Reading a nanobody interface on the UPF0235 protein E0L93_07075

Target, UPF0235 protein E0L93_07075 from Rubrobacteraceae (possibly one domain of it): MIEEGDGVRINLRVSPGAKRTEVKGLYGGDALKLSVAAPPVGGRANDEIRRFLARSAGVPVSRVEIVRGGSGRSKQVAIRGIGARAVREALGP
Starting binder, a nanobody of 114 residues: QVQLVESGGGLVQAEGSLRLSCLVSGDVFDLKNVGWYRQAPGKQREFVARIGYADRLTYADSVRGRFTISKDNSKKTLYLQMGSLQPEDTAVYYCRLIAGGVYWGQGTQVTVSS

Here is the predicted structure of the unmutated complex.
Amino acid sequence: MIEEGDGVRINLRVSPGAKRTEVKGLYGGDALKLSVAAPPVGGRANDEIRRFLARSAGVPVSRVEIVRGGSGRSKQVAIRGIGARAVREALGP
Amino acid sequence: QVQLVESGGGLVQAEGSLRLSCLVSGDVFDLKNVGWYRQAPGKQREFVARIGYADRLTYADSVRGRFTISKDNSKKTLYLQMGSLQPEDTAVYYCRLIAGGVYWGQGTQVTVSS
């Protein structure tokens, strides 16, 4: 993940249709592998991703934006109002 | 400014019970990612219990079935009910909140005598 302004950008590889939304590890060395408890239809997986990241980081959902890859499994997400250290704490073991 | 204050620690006999509280003050509306950690003398701080996404409860294996984490958002308070306490549960217990940053309390001592 990369610090940017008052927030971070995170590369994700997502697996929709899972039983739970949770971090599964790394993908391709620098992307976060994420299972997503939402069907792979419409914007429902994206909404679940935004809720998960917002809740985990303790920021409003409005501060979480999918900035690239909105319809694909490889996505880039921006989270404002949090630093990289705190995001690692929020999403780590 | 966010502050976390633990209370409820003390000395208790083995097999006894304690209830810890963590009062969260400051500009925090909801306890979204909160947990308890502990540090025994000479050891690293270790995970005890967490309330995470979708209010999922997660416990360390060493406390599962004996400890219960809960929260009261209206009182901005996190709780840890500890039962069947053993001497190895002796530690300083810390609450942690993630809310745009990482916040720790100063800790409360729990001592379990045999």
């Amino acid at each position: 993940m990369i610090e940017e302004g008052d927030g971070v950008r995170i590369n994700l590889r997502v697996s929709p249709g899972a039983k739970r939304t949770e971090v599964k590890g790394l993908y391709g060395g620098d992307a976060l592998k994420l299972s997503v408890a939402a069907p792979p239809v419409g914007g429902r997986a994206n909404d679940e991703i935004r809720r998960f990241l917002a809740r985990s980081a303790g920021v409003p959902v409005s501060r979480v934006e999918i900035v690239r890859g909105g319809s694909g499994r490889s996505k880039q997400v921006a989270i404002r109002g949090i630093g990289a250290r705190a995001v690692r704490e929020a999403l780590g073991p | 400014q966010v502050q976390l204050v633990e209370s409820g620690g003390g000395l208790v006999q083995a097999e006894g019970s304690l209830r810890l509280s963590c009062l969260v003050s400051g500009d925090v509306f909801d306890l979204k990612n909160v947990g308890w950690y502990r540090q025994a003398p000479g050891k690293q701080r270790e995970f005890v219990a967490r309330i995470g996404y979708a209010d999922r409860l997660t416990y360390a294996d060493s406390v599962r079935g004996r400890f219960t984490i809960s929260k009261d958002n209206s009182k901005k308070t996190l709780y840890l009910q500890m039962g069947s306490l053993q001497p190895e549960d002796t530690a300083v217990y810390y609450c942690r909140l993630i809310a745009g940053g990482v916040y720790w309390g100063q800790g409360t001592q729990v001592t379990v005598s045999s």

Residues are numbered sequentially along each chain as shown, not by an antibody scheme. Structures and outcomes alike come from a structure prediction model; none is measured, and real binding may differ.

The site on the target combines two helical stretches with nearby loops. One stretch carries Glu48, Arg51, Phe52, Arg55, Ser56 and Ala57; the other carries Arg85, Ala86, Glu89 and Ala90. Loop residues such as Arg20, Thr21 and Gly58 lie at the edges. It is a mixed surface, with positive arginines, negative glutamates and small nonpolar patches close together.

In the modelled starting complex, the binder's CDR1 and CDR2 gather around the target's Arg55, where binder Asp30 and Asp55 both form salt bridges. Binder Tyr53 covers a broad patch beside them. CDR3 lies along the second helical stretch, with binder Arg96 paired to target Glu89. Each step below tests a change on the current lead, which at first is the starting design.

Step 1. Q: Binder Arg56, in CDR2, lies against the target's Arg20. The edit R56L swaps this long, charged side chain for a shorter, nonpolar one. What happens to predicted binding? A: It is reduced, and the current lead stays as it is. The model doesn't settle on a reliable placement for the variant, so there are no new contacts to read. A likely reason is reach: leucine is shorter than arginine and may cover Arg20 less well.

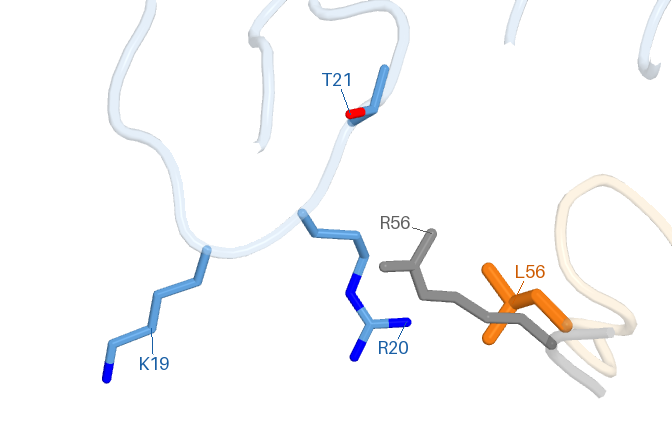
R56L in close-up, with the old side chain gray, the new one orange and target residues Lys19, Arg20 and Thr21 blue. In every panel, a dashed line is a polar contact in that particular model; some don't hold up in repeat predictions, and the text doesn't count them.

Step 2. Q: Binder Ile98, in CDR3, rests on the target's Ala57, Glu89 and Ala90. The edit I98V keeps the side chain nonpolar but makes it slightly smaller. Does the interface notice? A: The edit is expected to reduce affinity, so isoleucine stays. The variant's pose is too uncertain to show what Val98 would touch. The loss may reflect the smaller side chain filling less of the space beside the two alanines.

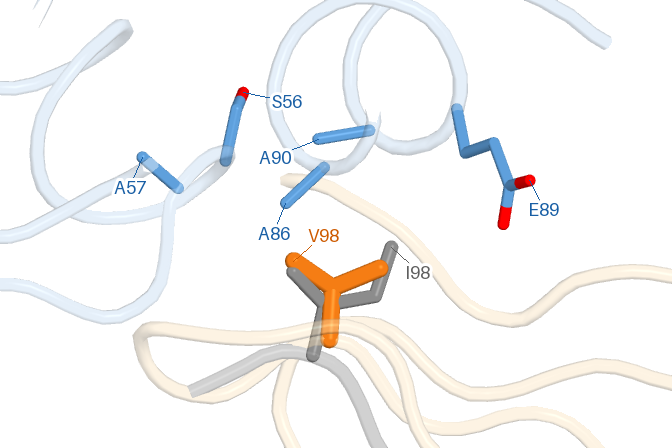
I98V in close-up, with target residues Ser56, Ala57, Ala86, Glu89 and Ala90.

Step 3. Q: Binder Asn33, in CDR1, hydrogen-bonds through its side chain to the backbone of the target's Ser56. The edit N33Y puts a large aromatic residue there. Is the extra surface useful? A: Predicted binding is reduced, and Asn33 is kept. No dependable arrangement emerges for Tyr33, so its contacts remain unknown. Tyrosine is much bulkier than asparagine, and the space here may be too small for it.

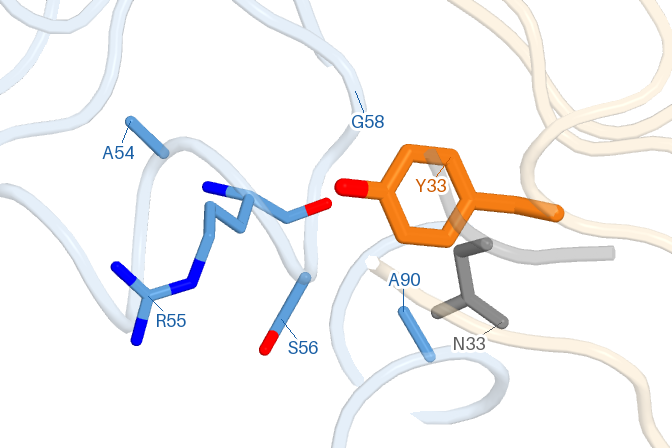
N33Y in close-up, with target residues Ala54, Arg55, Ser56, Gly58 and Ala90.

Step 4. Q: Binder Tyr53, in CDR2, packs against the target's Thr21, Glu48, Arg51, Phe52 and Arg55, and also hydrogen-bonds to Glu48. The edit Y53T retains a hydroxyl group but removes the aromatic ring. Is the hydroxyl enough? A: Apparently not: affinity is expected to fall, and the lead is unchanged. The model gives no trustworthy pose for the variant. Threonine is far smaller than tyrosine, so it probably can't cover the same patch.

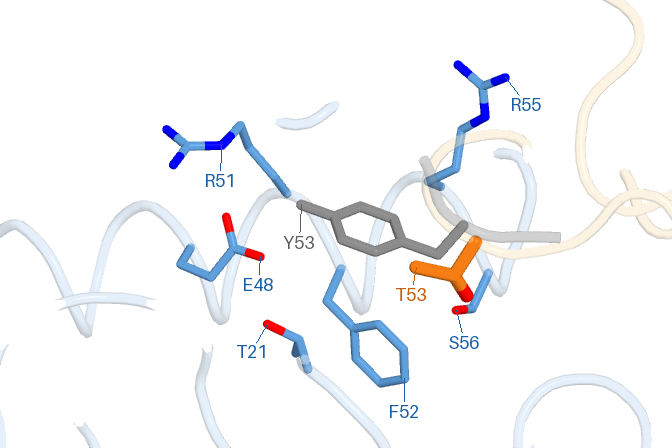
Y53T laid onto the earlier design's pose, with target residues Thr21, Glu48, Arg51, Phe52, Arg55 and Ser56.

Step 5. Q: Binder Asp55, in CDR2, forms a salt bridge with the target's Arg55. The edit D55F trades the negative charge for an aromatic ring. Can the ring stand in for the charge? A: The model expects weaker binding, and Asp55 remains in the lead. Where Phe55 would sit is unresolved. Phenylalanine carries no charge to pair with Arg55, which may explain the loss.

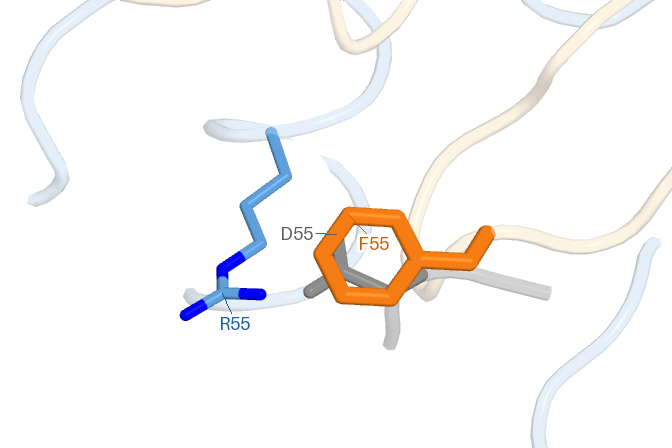
D55F in close-up, with target residue Arg55.

Step 6. Q: Binder Gly100, in CDR3, has no side chain, and its backbone hydrogen-bonds to the backbone of the target's Ala57. The edit G100V adds a branched side chain at this point. How does the loop cope? A: Predicted binding is greatly reduced, and glycine is retained. The complex is no longer placed with confidence. Valine's added bulk may keep the two backbones from coming as close as glycine allows.

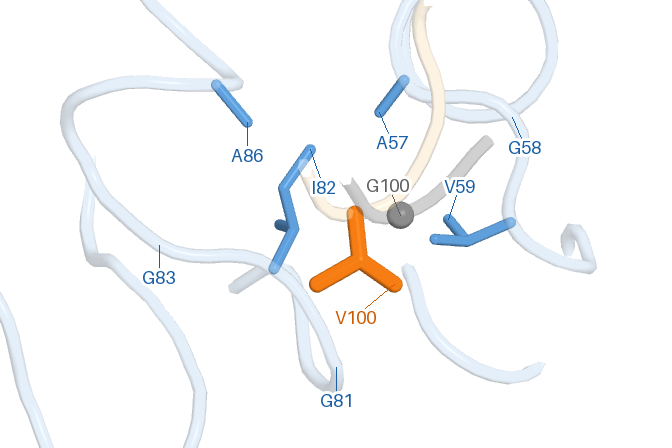
G100V laid onto the earlier design's pose, with target residues Ala57, Gly58, Val59, Gly81, Ile82, Gly83 and Ala86.

Step 7. Q: Binder Val102, near the end of CDR3, packs on the target's Ala86 and Glu89. The edit V102I makes this nonpolar side chain a little larger. Is there room for it? A: Predicted binding is improved, and V102I is carried forward into a new current lead. Ile102 keeps both earlier contacts and adds Arg85, so the likely gain is simply more nonpolar surface. Elsewhere, binder Asp55 loses its salt bridge with target Arg55, and binder Lys71 no longer lies close to that same positive residue.

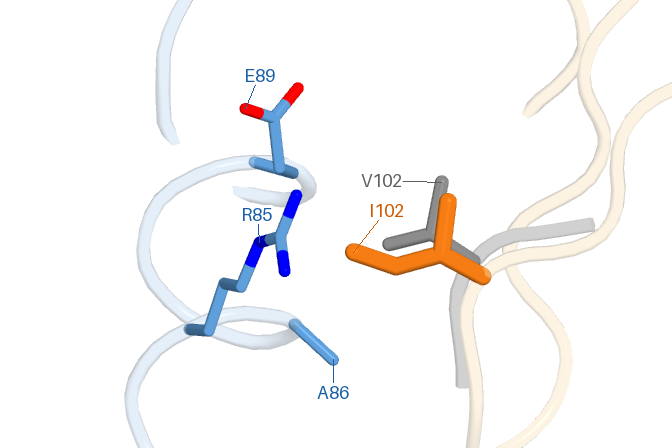
V102I in close-up, with target residues Arg85, Ala86 and Glu89.

Step 8. Q: The same position is now Ile102, lying against the target's Arg85, Ala86 and Glu89. The edit I102A cuts the side chain down to a single methyl group. How much does its size matter? A: A great deal, by this prediction: affinity is expected to drop sharply, and Ile102 stays. The model offers no firm pose for the alanine variant. Alanine is probably too small to cover the surface that isoleucine reaches.

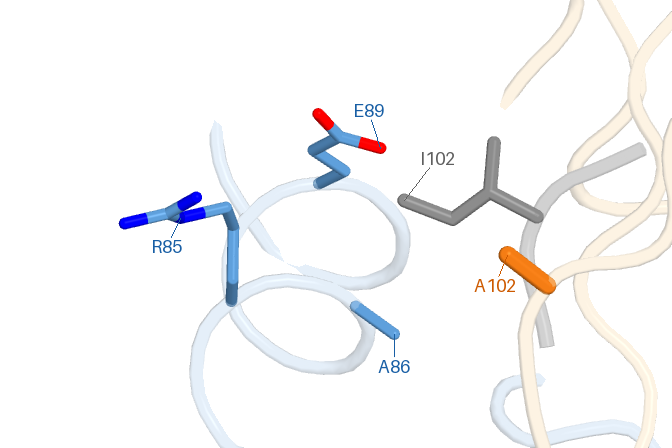
I102A in close-up, with target residues Arg85, Ala86 and Glu89.

Step 9. Q: Binder Ile102 still packs on the target's Arg85, Ala86 and Glu89. The edit I102Y goes the other way in size, to a large aromatic residue with a hydroxyl group. Does a bigger side chain do more here? A: Predicted binding is again greatly reduced, and the lead is kept. Tyr102 has no reliably modelled contacts. Its ring may be too bulky for a place that accepts isoleucine.

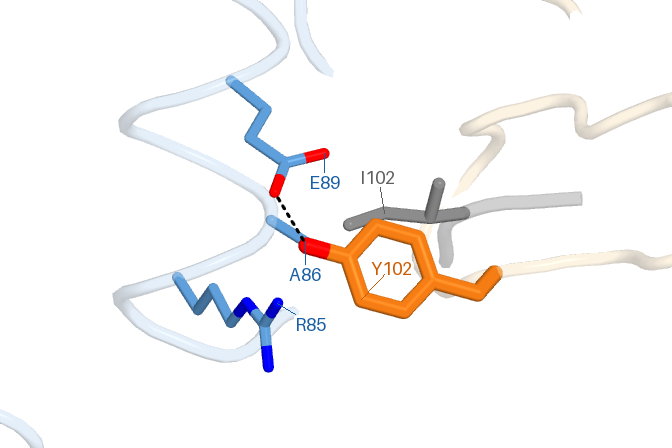
I102Y in close-up, with target residues Arg85, Ala86 and Glu89.

Step 10. Q: Binder Tyr53 retains its packing on the target's Thr21, Glu48, Arg51, Phe52 and Arg55, along with its hydrogen bond to Glu48. The edit Y53R substitutes a long, positive side chain. Does arginine suit a patch that includes a glutamate? A: The model predicts a large loss of binding, so Tyr53 remains. It can't place the variant with confidence. One plausible problem is charge, since the patch also holds the positive Arg51 and Arg55.

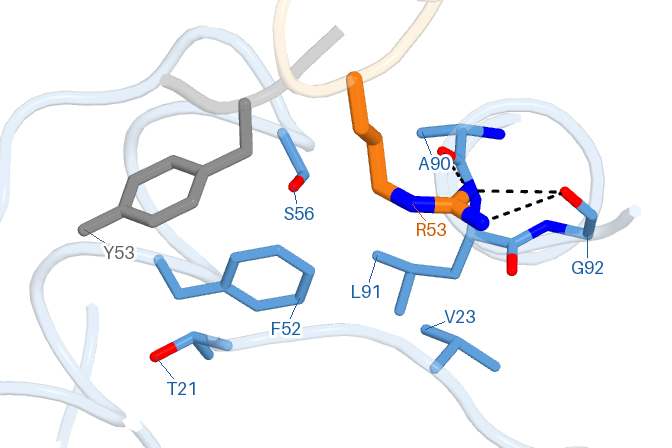
Y53R in close-up, with target residues Thr21, Val23, Phe52, Ser56, Ala90, Leu91 and Gly92.

Step 11. Q: In the current lead, binder Arg56 lies close to the target's Arg20, two positive charges side by side. The edit R56T removes the binder's charge and leaves a small polar residue. Does that relieve the interface? A: No; affinity is expected to be much lower, and Arg56 stays. No clear pose is available for Thr56. As with leucine, the shorter side chain may reach Arg20 poorly, and that would outweigh any relief from losing the like charge.

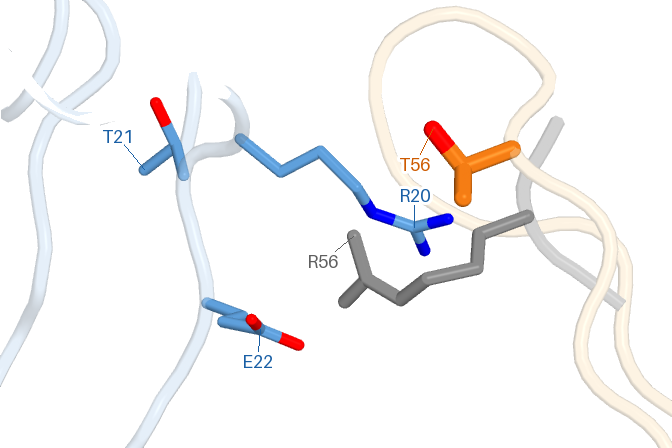
R56T in close-up, with target residues Arg20, Thr21 and Glu22.

Step 12. Q: Binder Lys32, in CDR1, packs on the target's Arg55, placing one positive residue against another. The edit K32N brings in a shorter, neutral, polar side chain. What does the model make of it? A: Predicted binding is greatly improved, and K32N joins V102I in the new current lead. Asn32 still packs on Arg55, so the contact itself survives. The likely benefit is the removal of a positive charge that would repel the arginine.

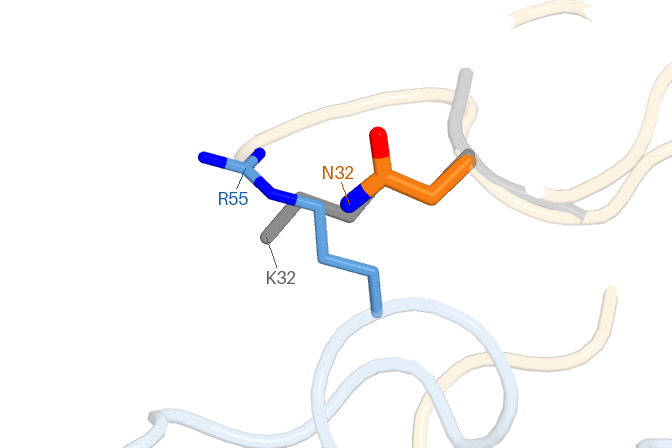
K32N in close-up, with target residue Arg55.

Step 13. Q: Binder Tyr53 continues to cover the target's Thr21, Glu48, Arg51, Phe52 and Arg55 and to hydrogen-bond to Glu48. The edit Y53F keeps the ring and removes only the hydroxyl. Is the ring sufficient by itself? A: Predicted binding is reduced, and tyrosine is retained. This time the contacts can be read: Phe53 still packs on Thr21, Arg51, Phe52 and Arg55, but contact with Glu48 is gone, hydrogen bond included. The missing hydroxyl is the probable cause.

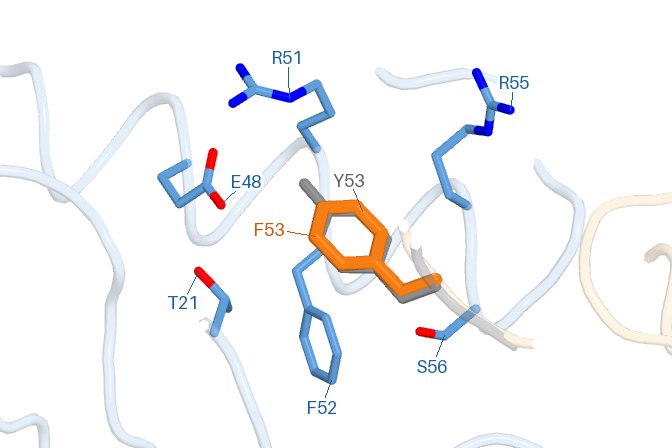
Y53F in close-up, with target residues Thr21, Glu48, Arg51, Phe52, Arg55 and Ser56.

Step 14. Q: The edit Y53R returns, now on a lead that carries Asn32. Tyr53 has the same packing as before and the same hydrogen bond to the target's Glu48. Does the changed neighbor alter the result? A: No; the model again expects a large drop in affinity, and the lead stands. Arg53 now packs on the target's Val23, Ser56 and Leu91 and hydrogen-bonds to the backbone of Ala90, Leu91 and Gly92. Binder Asn32 also gains a hydrogen bond to the backbone of Arg55. Against that, binder Ile98 loses Ala57 and binder Ile102 loses Glu89. The new polar contacts probably don't make up for the lost tyrosine ring and the weakened nonpolar packing.

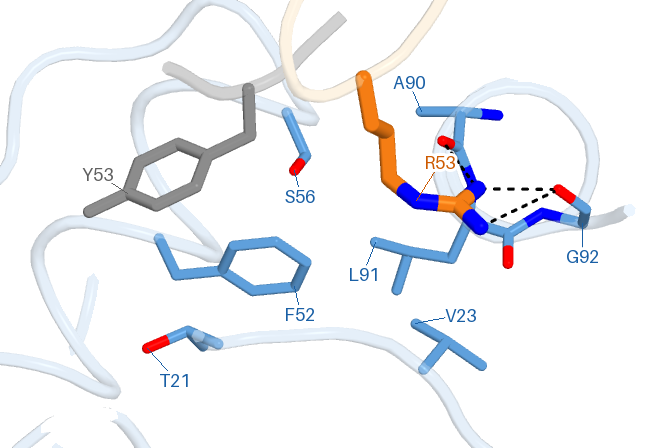
Y53R in close-up on the later lead, with target residues Thr21, Val23, Phe52, Ser56, Ala90, Leu91 and Gly92.

Step 15. Q: Three edits arrive together: R56Y + A99L + G101N. Binder Arg56, in CDR2, packs on the target's Arg20 despite the like charge. In CDR3, binder Ala99 makes only slight contact with Ala57 and Gly58, and binder Gly101 only grazes Ala86. What does the combination do? A: Predicted binding is improved, and all three edits enter the new current lead. Tyr56 still packs on Arg20, now without a positive charge; Leu99 packs on Gly58; Asn101 touches Ala86 as little as glycine did. Elsewhere, binder Asn32 hydrogen-bonds to the backbone of Arg55, and binder Phe47 packs on Pro93. The larger side chains at 56 and 99 may help, but the edits were not separated, so none can be credited alone.

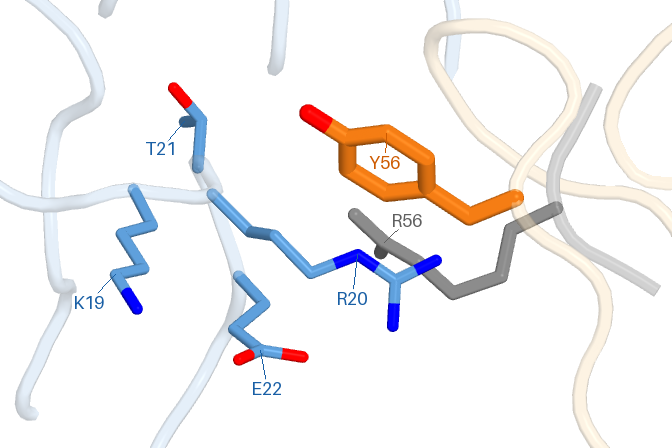
The R56Y part of the triple edit in close-up, with target residues Lys19, Arg20, Thr21 and Glu22.

Step 16. Q: Binder Arg96, in CDR3, forms a salt bridge with the target's Glu89 and also hydrogen-bonds to its backbone. The edit R96Y replaces the positive side chain with a neutral aromatic one. Can tyrosine hold this spot? A: Predicted binding is greatly reduced, and Arg96 stays. Tyr96 finds no lasting contact with the target. Binder Tyr37 partly steps in, packing on Glu89 and hydrogen-bonding to it, but binder Asn33 loses its hydrogen bond to the backbone of Ala90 and binder Arg50 loses its packing on Pro93. The likeliest reason is that tyrosine has no positive charge to pair with Glu89.

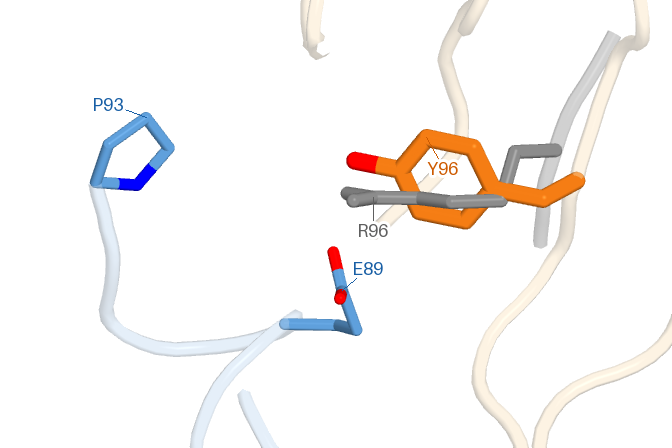
R96Y in close-up, with target residues Glu89 and Pro93.

The best design overall is the lead from step 15, which carries K32N + R56Y + A99L + G101N + V102I. Its predicted binding is far better than that of the starting design, and its interface is modelled with confidence.

Best design: QVQLVESGGGLVQAEGSLRLSCLVSGDVFDLNNVGWYRQAPGKQREFVARIGYADYLTYADSVRGRFTISKDNSKKTLYLQMGSLQPEDTAVYYCRLILGNIYWGQGTQVTVSS

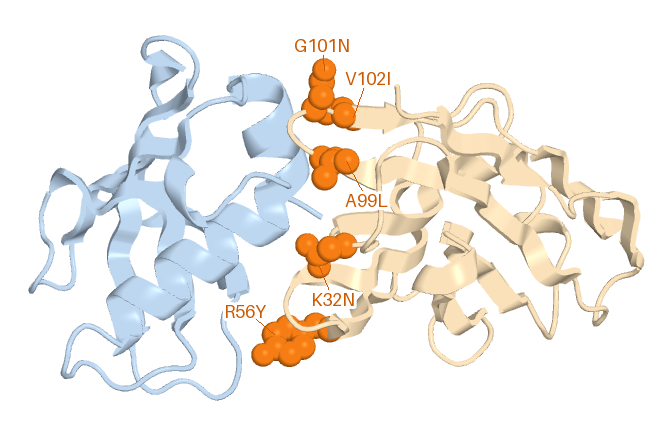
The whole complex, with the target pale blue, the binder pale orange and the edited side chains at 32, 56, 99, 101 and 102 as orange spheres.

What does this target want from a binder? The predictions favor matching each part of its mixed surface with a different kind of side chain. At binder position 53, tyrosine is the best residue tried: threonine, phenylalanine and arginine all do worse, which suggests that both the ring and the hydroxyl matter. Position 102 favors a mid-sized nonpolar residue. Isoleucine beats valine, while alanine and tyrosine are both much worse. Position 98 also favors isoleucine, though only valine was compared.

Charge needs care. Near the target's Arg55, the predictions favor neutral Asn32 over lysine, and binder Asp30 keeps a salt bridge there, although it was never varied. Asp55 is preferred to phenylalanine, but the best design does without its salt bridge, so its role is less clear. Opposite Glu89, the positive charge of Arg96 looks important, since tyrosine there costs a great deal.

Two positions seem to have little room to spare. Gly100 is strongly preferred to valine, and Asn33 to tyrosine. Position 56 appears to need a side chain large enough to cover Arg20: leucine and threonine both fall short, while tyrosine appears in the best design. Because it came with A99L and G101N, its own share of that gain remains open, as do theirs. The things to avoid, then, are positive charge beside Arg55, the loss of positive charge beside Glu89, bulk at Gly100, and side chains at 53 or 102 that are too small or of the wrong kind.